The nanobody covered a largely nonpolar surface of its target, a VOC domain-containing protein. Strands bearing methionine and isoleucine side chains made up much of this patch, together with part of a helix and neighbouring loops that offered backbone groups for hydrogen bonding.

Target sequence: MNIIVTSIFVQDQDKALDFYTNTLGFVKKHDVPSGAYRWITVVSPEAQEGTELLLEPNEHPAAKEYQKKLFADGIPVTMFGVPDIQEEYQRLINQGVRFTMKPTKTGDITIAVFDDTCGNLIQIIEQQ

Starting nanobody: EVQLVESGGGLVQPGGSLTLSCAASGFDLKYFKMAWYRQAPGKKRELVAGITRIGITKYMDSVKGRFTISRDNAKNSVYLQMNSLRAEDTAVYYCATSALLLPSGSFSESLMNLWGQGTLVTVSS

Modelled complex:
Amino acid sequence: MNIIVTSIFVQDQDKALDFYTNTLGFVKKHDVPSGAYRWITVVSPEAQEGTELLLEPNEHPAAKEYQKKLFADGIPVTMFGVPDIQEEYQRLINQGVRFTMKPTKTGDITIAVFDDTCGNLIQIIEQQ
Amino acid sequence: EVQLVESGGGLVQPGGSLTLSCAASGFDLKYFKMAWYRQAPGKKRELVAGITRIGITKYMDSVKGRFTISRDNAKNSVYLQMNSLRAEDTAVYYCATSALLLPSGSFSESLMNLWGQGTLVTVSS
């Protein structure tokens, strides 16, 4: 059994695709019609045959409630790895990304949290 | 330097009370969940109590009603109030935190990446 696709809910698929590609630097892998919505996935540029992140519409009322409550409580929905968190932080703030937690070192691990503008908080972690 | 430092351990008689303190330095504790663990000689380290960043608590069954975890973000500290102590509470007590901020309310030991040095609690007559 392999993890091939995982998903996050997004409020607007076009806005999310722009943010996740042009701002975060992911690569669009799929963008095809799927009923009333699109099947939109992105991948890491360094692992384009790896697990895909699906940008799932938040149309279901449970999805809207989930996003609203976690966001209000400051809880990130997922986590991404970065090789240089200080450099990534500076790049993202220069592009207007709002951080709810600046890079913070705990033991030998450094983390940060930002608003993806799509209804989510995202944690990033420095991978050494 | 980022660290957690426990204090307040000591010798106490059965039925007695102690308050353990865990002071964080070099980072702001308010963003993190915190837990107390203990390890008796020859035994595995076990979760005693946990507290989330928003104050939700969890306790192991054998300490419920006797122990209370609390946090004071203004003092950058977490506390464990231990009442009605028993001989089986004798252990080294550690505080710990995790860099994983995801929605899981888990206090699994494998998720904890910053640990204190520990403080010894001895309960004996």

All structures here were computed, and each verdict rests on a predicted score for the interface, with no affinity measured. Residues are numbered sequentially along each chain, without an antibody numbering scheme. Each design made one replacement in the template, the best nanobody up to that point.

## Design 1: position 102

Replacing Leu102 with Met in CDR3 weakened predicted binding. The leucine had rested against the target's Pro76, Thr78 and Met79, whereas the variant could not be placed reliably. Methionine is also nonpolar, so its longer, more flexible shape may have been the drawback.

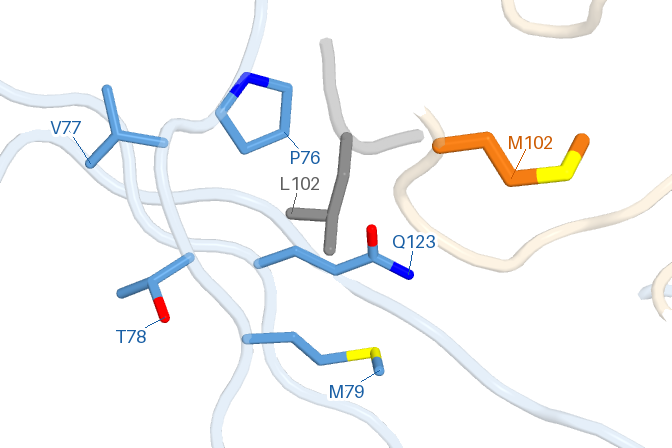
Leu102 to Met, overlaid on the template's pose, with the old side chain in gray, the new one in orange and target residues including Pro76, Thr78 and Met79 in blue. Here and below, any dashes link polar atoms that lie close in one sampled model; the text follows the consensus of the predictions, so the two can differ.

## Design 2: position 113

Asn113 to Trp, also in CDR3, scored below the template. The asparagine had hydrogen-bonded to the backbone and side chain of target Thr106 and lain against target Ile109. No dependable pose emerged with tryptophan, whose bulky ring probably could not reproduce that polar arrangement.

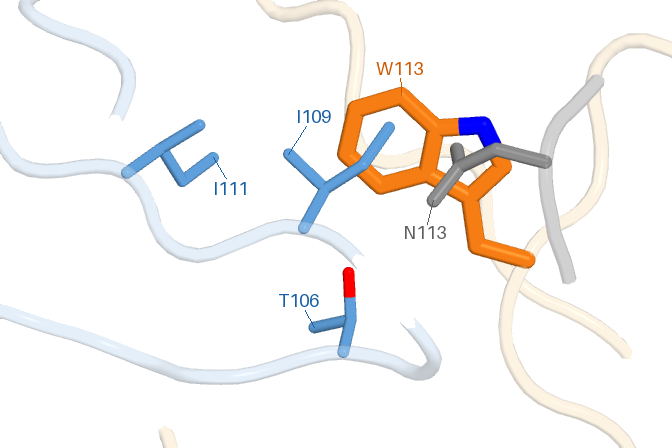
Asn113 to Trp beside target Thr106, Ile109 and Ile111.

## Design 3: position 102

With Leu102 to Pro, the nanobody was less likely to bind, by the model. Its placement was uncertain, but proline plausibly lacked leucine's reach toward target Pro76, Thr78 and Met79, and it would also have constrained the loop's backbone.

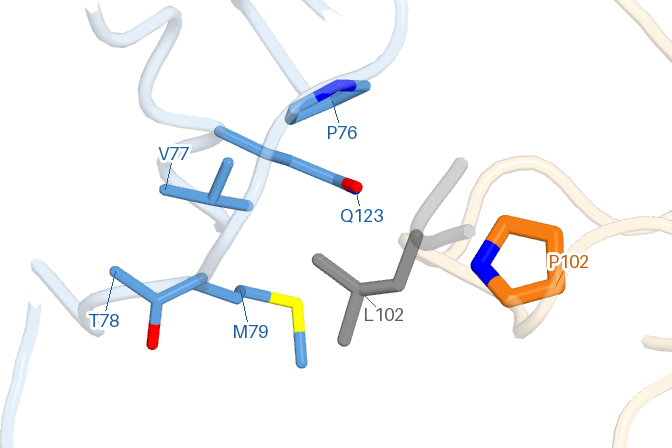
Leu102 to Pro, superimposed on the template's pose near target Pro76, Thr78 and Met79.

## Design 4: position 101

Leu101 to Arg gave weaker predicted binding. This CDR3 leucine had sat among target Pro76, Met101, Ile111 and Gln123, with its backbone hydrogen-bonded to that glutamine. The variant had no trustworthy pose, though a long, charged side chain seemed ill suited to such mostly nonpolar surroundings.

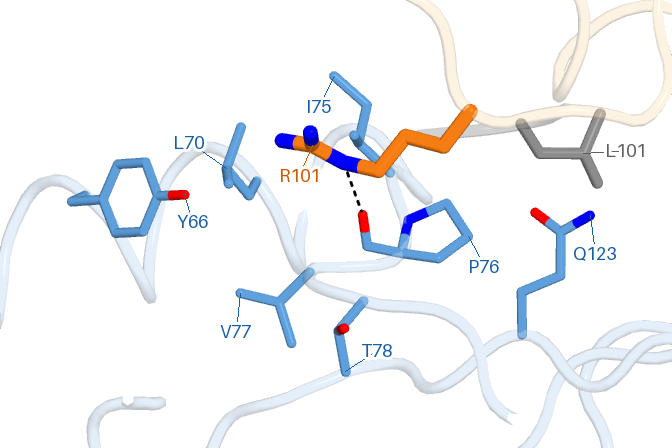
Leu101 to Arg, shown with target residues including Leu70, Ile75, Pro76 and Gln123.

## Design 5: position 101

The Leu101 to Gly design scored below the template. Glycine left no side chain to fill the space between target Pro76, Met101 and Ile111. Lost packing and a looser loop were both possible causes, but the complex was too uncertain to distinguish them.

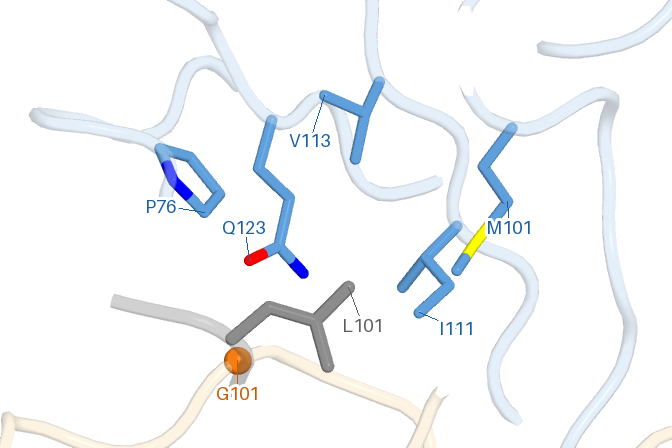
Leu101 to Gly, set onto the template's pose among target Pro76, Met101, Ile111 and Gln123.

## Design 6: position 53

Arg53 to Gly, in CDR2, left predicted binding about the same, and the template was kept. The arginine had donated a hydrogen bond to the backbone of target Gly74. Although the variant's contacts could not be established, the tolerance for glycine suggested that this bond brought little net benefit.

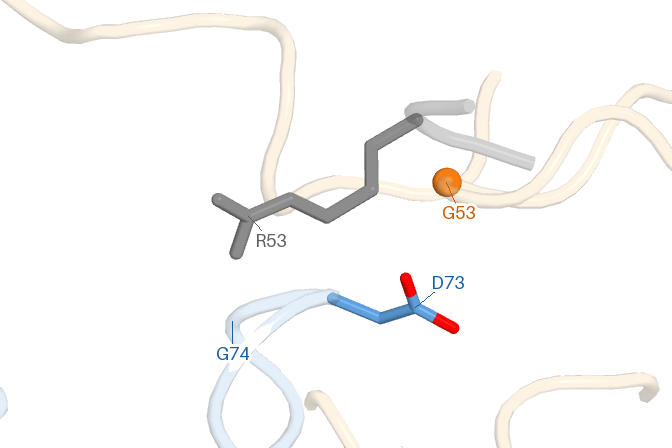
Arg53 to Gly next to target Asp73 and Gly74.

## Design 7: position 53

Arg53 to Lys made binding less likely, by the model. Lysine kept the positive charge, but without a reliable pose the fate of the bond to target Gly74 was unknown. Losing that bond would not alone explain the result, since glycine had been tolerated.

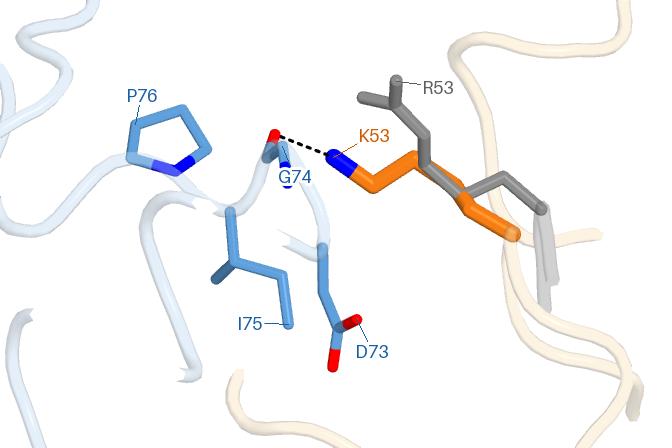
Arg53 to Lys alongside target Asp73, Gly74, Ile75 and Pro76.

## Design 8: position 101

After Leu101 to Ile, predicted binding was weaker and the binding geometry unresolved. Isoleucine matches leucine in size and nonpolar character but branches nearer the backbone. The site formed by target Pro76, Met101, Ile111 and Gln123 therefore appeared sensitive to shape.

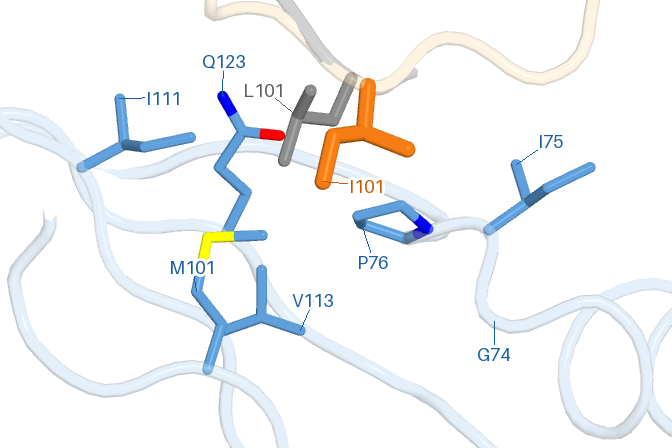
Leu101 to Ile amid target Pro76, Met101, Ile111 and Gln123.

## Design 9: position 114

Leu114 to Gln, late in CDR3, scored below the template. The leucine had only grazed target Gly107, and the variant could not be positioned with confidence, so the contacts did not account for the loss.

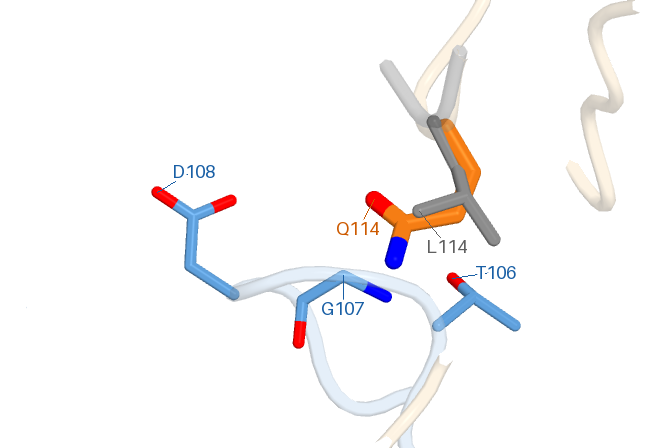
Leu114 to Gln, overlaid on the template's pose by target Thr106, Gly107 and Asp108.

## Design 10: position 113

Changing Asn113 to Ser weakened predicted binding. Serine can form hydrogen bonds, but it may have been too short to engage target Thr106 and Ile109 as asparagine had, though no firm pose was available to check this. Together with the tryptophan result, it pointed to a need for asparagine's particular length and amide group.

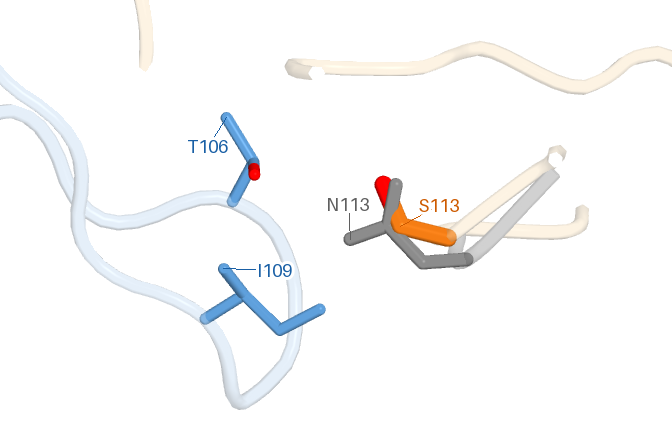
Asn113 to Ser, superimposed on the template's pose beside target Thr106 and Ile109.

## Design 11: position 101

The nanobody carrying Leu101 to His was less likely to bind, by the model, and its orientation was uncertain. A flat, polar ring was presumably a poor substitute for leucine against target Pro76, Met101 and Ile111. The starting nanobody remained the template.

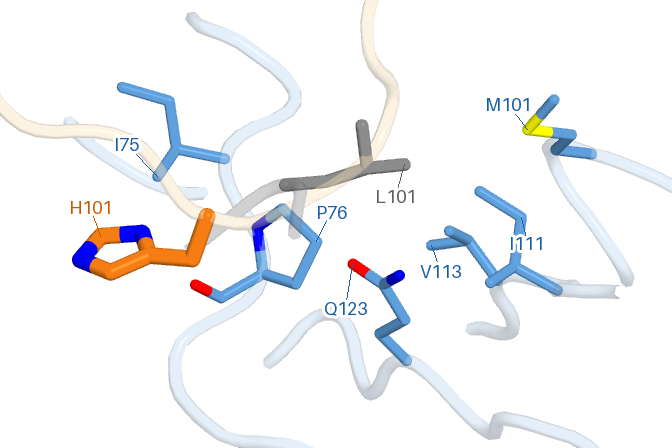
Leu101 to His with target Pro76, Met101, Ile111 and Gln123.

## Design 12: position 100

Leu100 to Ile, in CDR3, scored far above the template and was carried forward. Both side chains lay against target Met79, so no new partner explained the large gain. Isoleucine's branching near the backbone may have improved that fit or steadied the loop, even though the same exchange had been unfavorable one residue along.

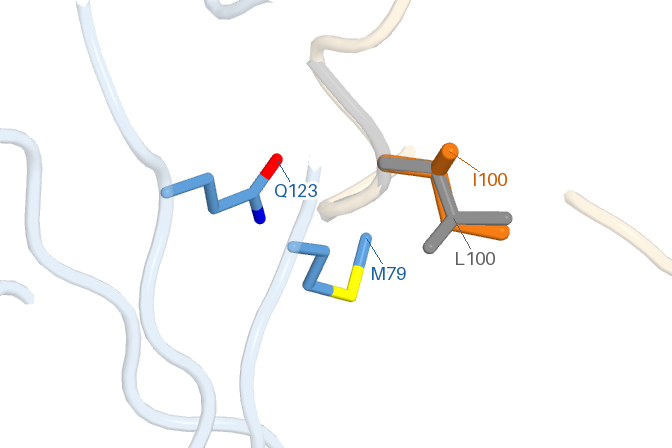
Leu100 to Ile near target Met79 and Gln123.

## Design 13: position 102

On the Ile100 template, Leu102 to Ile gave weaker predicted binding and was not kept. Isoleucine still met target Pro76 and Thr78 but lost leucine's contact with target Met79. Taken with the methionine and proline designs, this suggested that leucine's shape was best suited to spanning the patch.

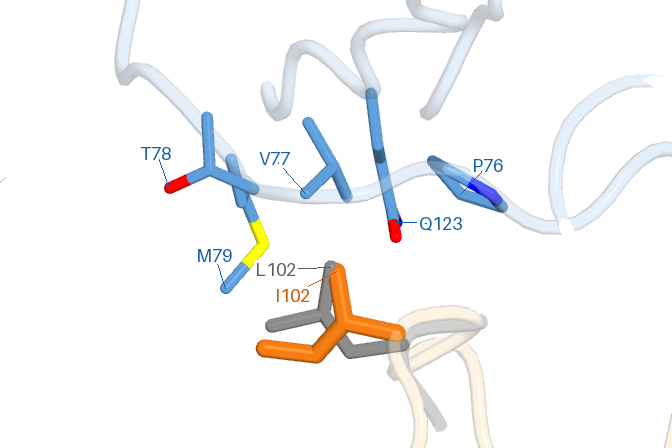
Leu102 to Ile, drawn with target Pro76, Thr78 and Met79.

## Design 14: position 27

Phe27 to Tyr, in CDR1, strengthened predicted binding, and this design became the template. Phenylalanine had merely brushed target Thr104, whereas tyrosine settled against it, its hydroxyl perhaps suiting this more polar part of the site. Elsewhere, binder Ala99 and Leu114 gained packing against target Thr106, while binder Asn113 lost its hydrogen bond to that threonine's side chain. The benefit may thus have come partly from a wider adjustment of the interface.

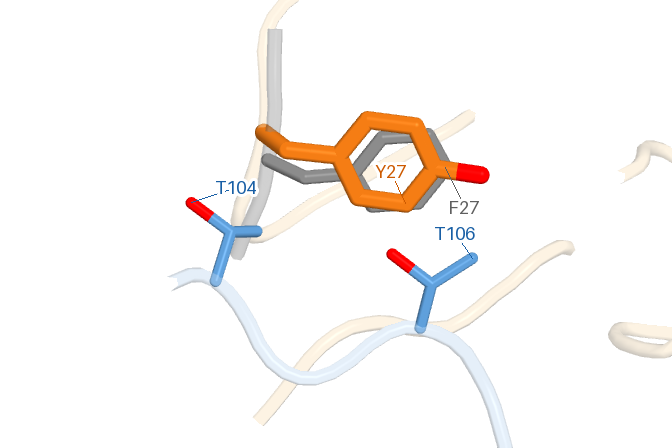
Phe27 to Tyr beside target Thr104 and Thr106.

## Design 15: position 53

Arg53 to Ser scored above the template carrying Ile100 and Tyr27, and was retained. In that template, arginine had hydrogen-bonded to the backbones of target Asp73 and Gly74 and leaned on target Gly74 and Ile75. Serine made only a glancing contact with target Ile75, and binder Tyr27 also lost its packing against target Thr104.

These losses did not explain the gain. Confining a long, charged side chain here may have cost as much as its contacts returned, or more. That would fit the glycine and lysine results, although both came from an earlier template.

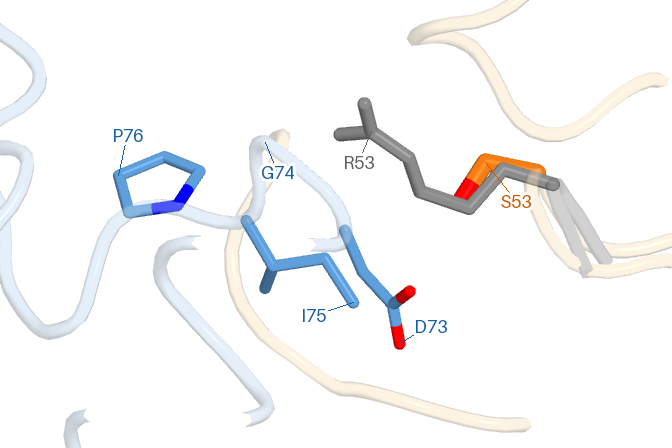
Arg53 to Ser alongside target Asp73, Gly74, Ile75 and Pro76.

## The resulting nanobody

The best design combined Leu100 to Ile, Phe27 to Tyr and Arg53 to Ser. It scored far above the starting nanobody, and its interface was predicted with confidence.

Final sequence: EVQLVESGGGLVQPGGSLTLSCAASGYDLKYFKMAWYRQAPGKKRELVAGITSIGITKYMDSVKGRFTISRDNAKNSVYLQMNSLRAEDTAVYYCATSAILLPSGSFSESLMNLWGQGTLVTVSS

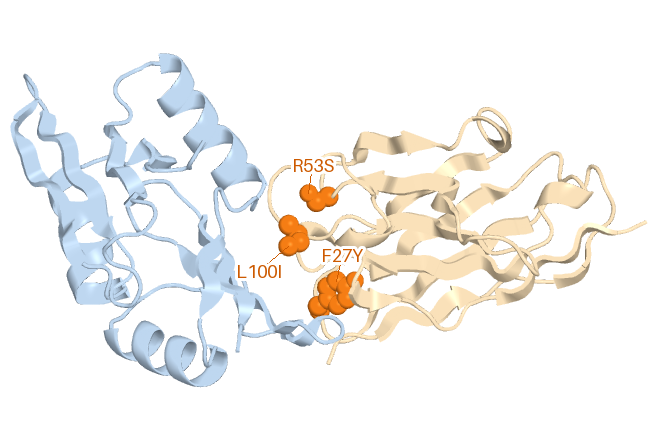
The whole final complex, with the target in pale blue, the nanobody in pale orange and its replaced side chains Tyr27, Ser53 and Ile100 as orange spheres.

## What the predictions favored

The predictions favored a nonpolar CDR3 with a specific shape at each position. Binder Ile100 lay on target Met79, binder Leu101 sat among target Pro76, Met101 and Ile111, and binder Leu102 spanned target Pro76, Thr78 and Met79. The backbones of binder Ala99 and Leu101 tied this stretch to target Gln123 through hydrogen bonds. Binder Pro103 extended the packing to target Leu70 and Ile75, though it was never varied.

Around that core, the model preferred the amide of binder Asn113, bonded to the backbone of target Thr106, and the nonpolar binder Leu114, against target Thr106 and Gly107. It also favored tyrosine at binder position 27 and a small, neutral serine at 53, although neither made substantial contact in the final complex.

The binder replacements to avoid, by these predictions, were Arg, His or Gly at 101, Met or Pro at 102, a much larger or a smaller residue at 113, Gln at 114 and Lys at 53. Nonpolar character alone was not enough: isoleucine scored far above leucine at position 100, but below it at 101 and 102.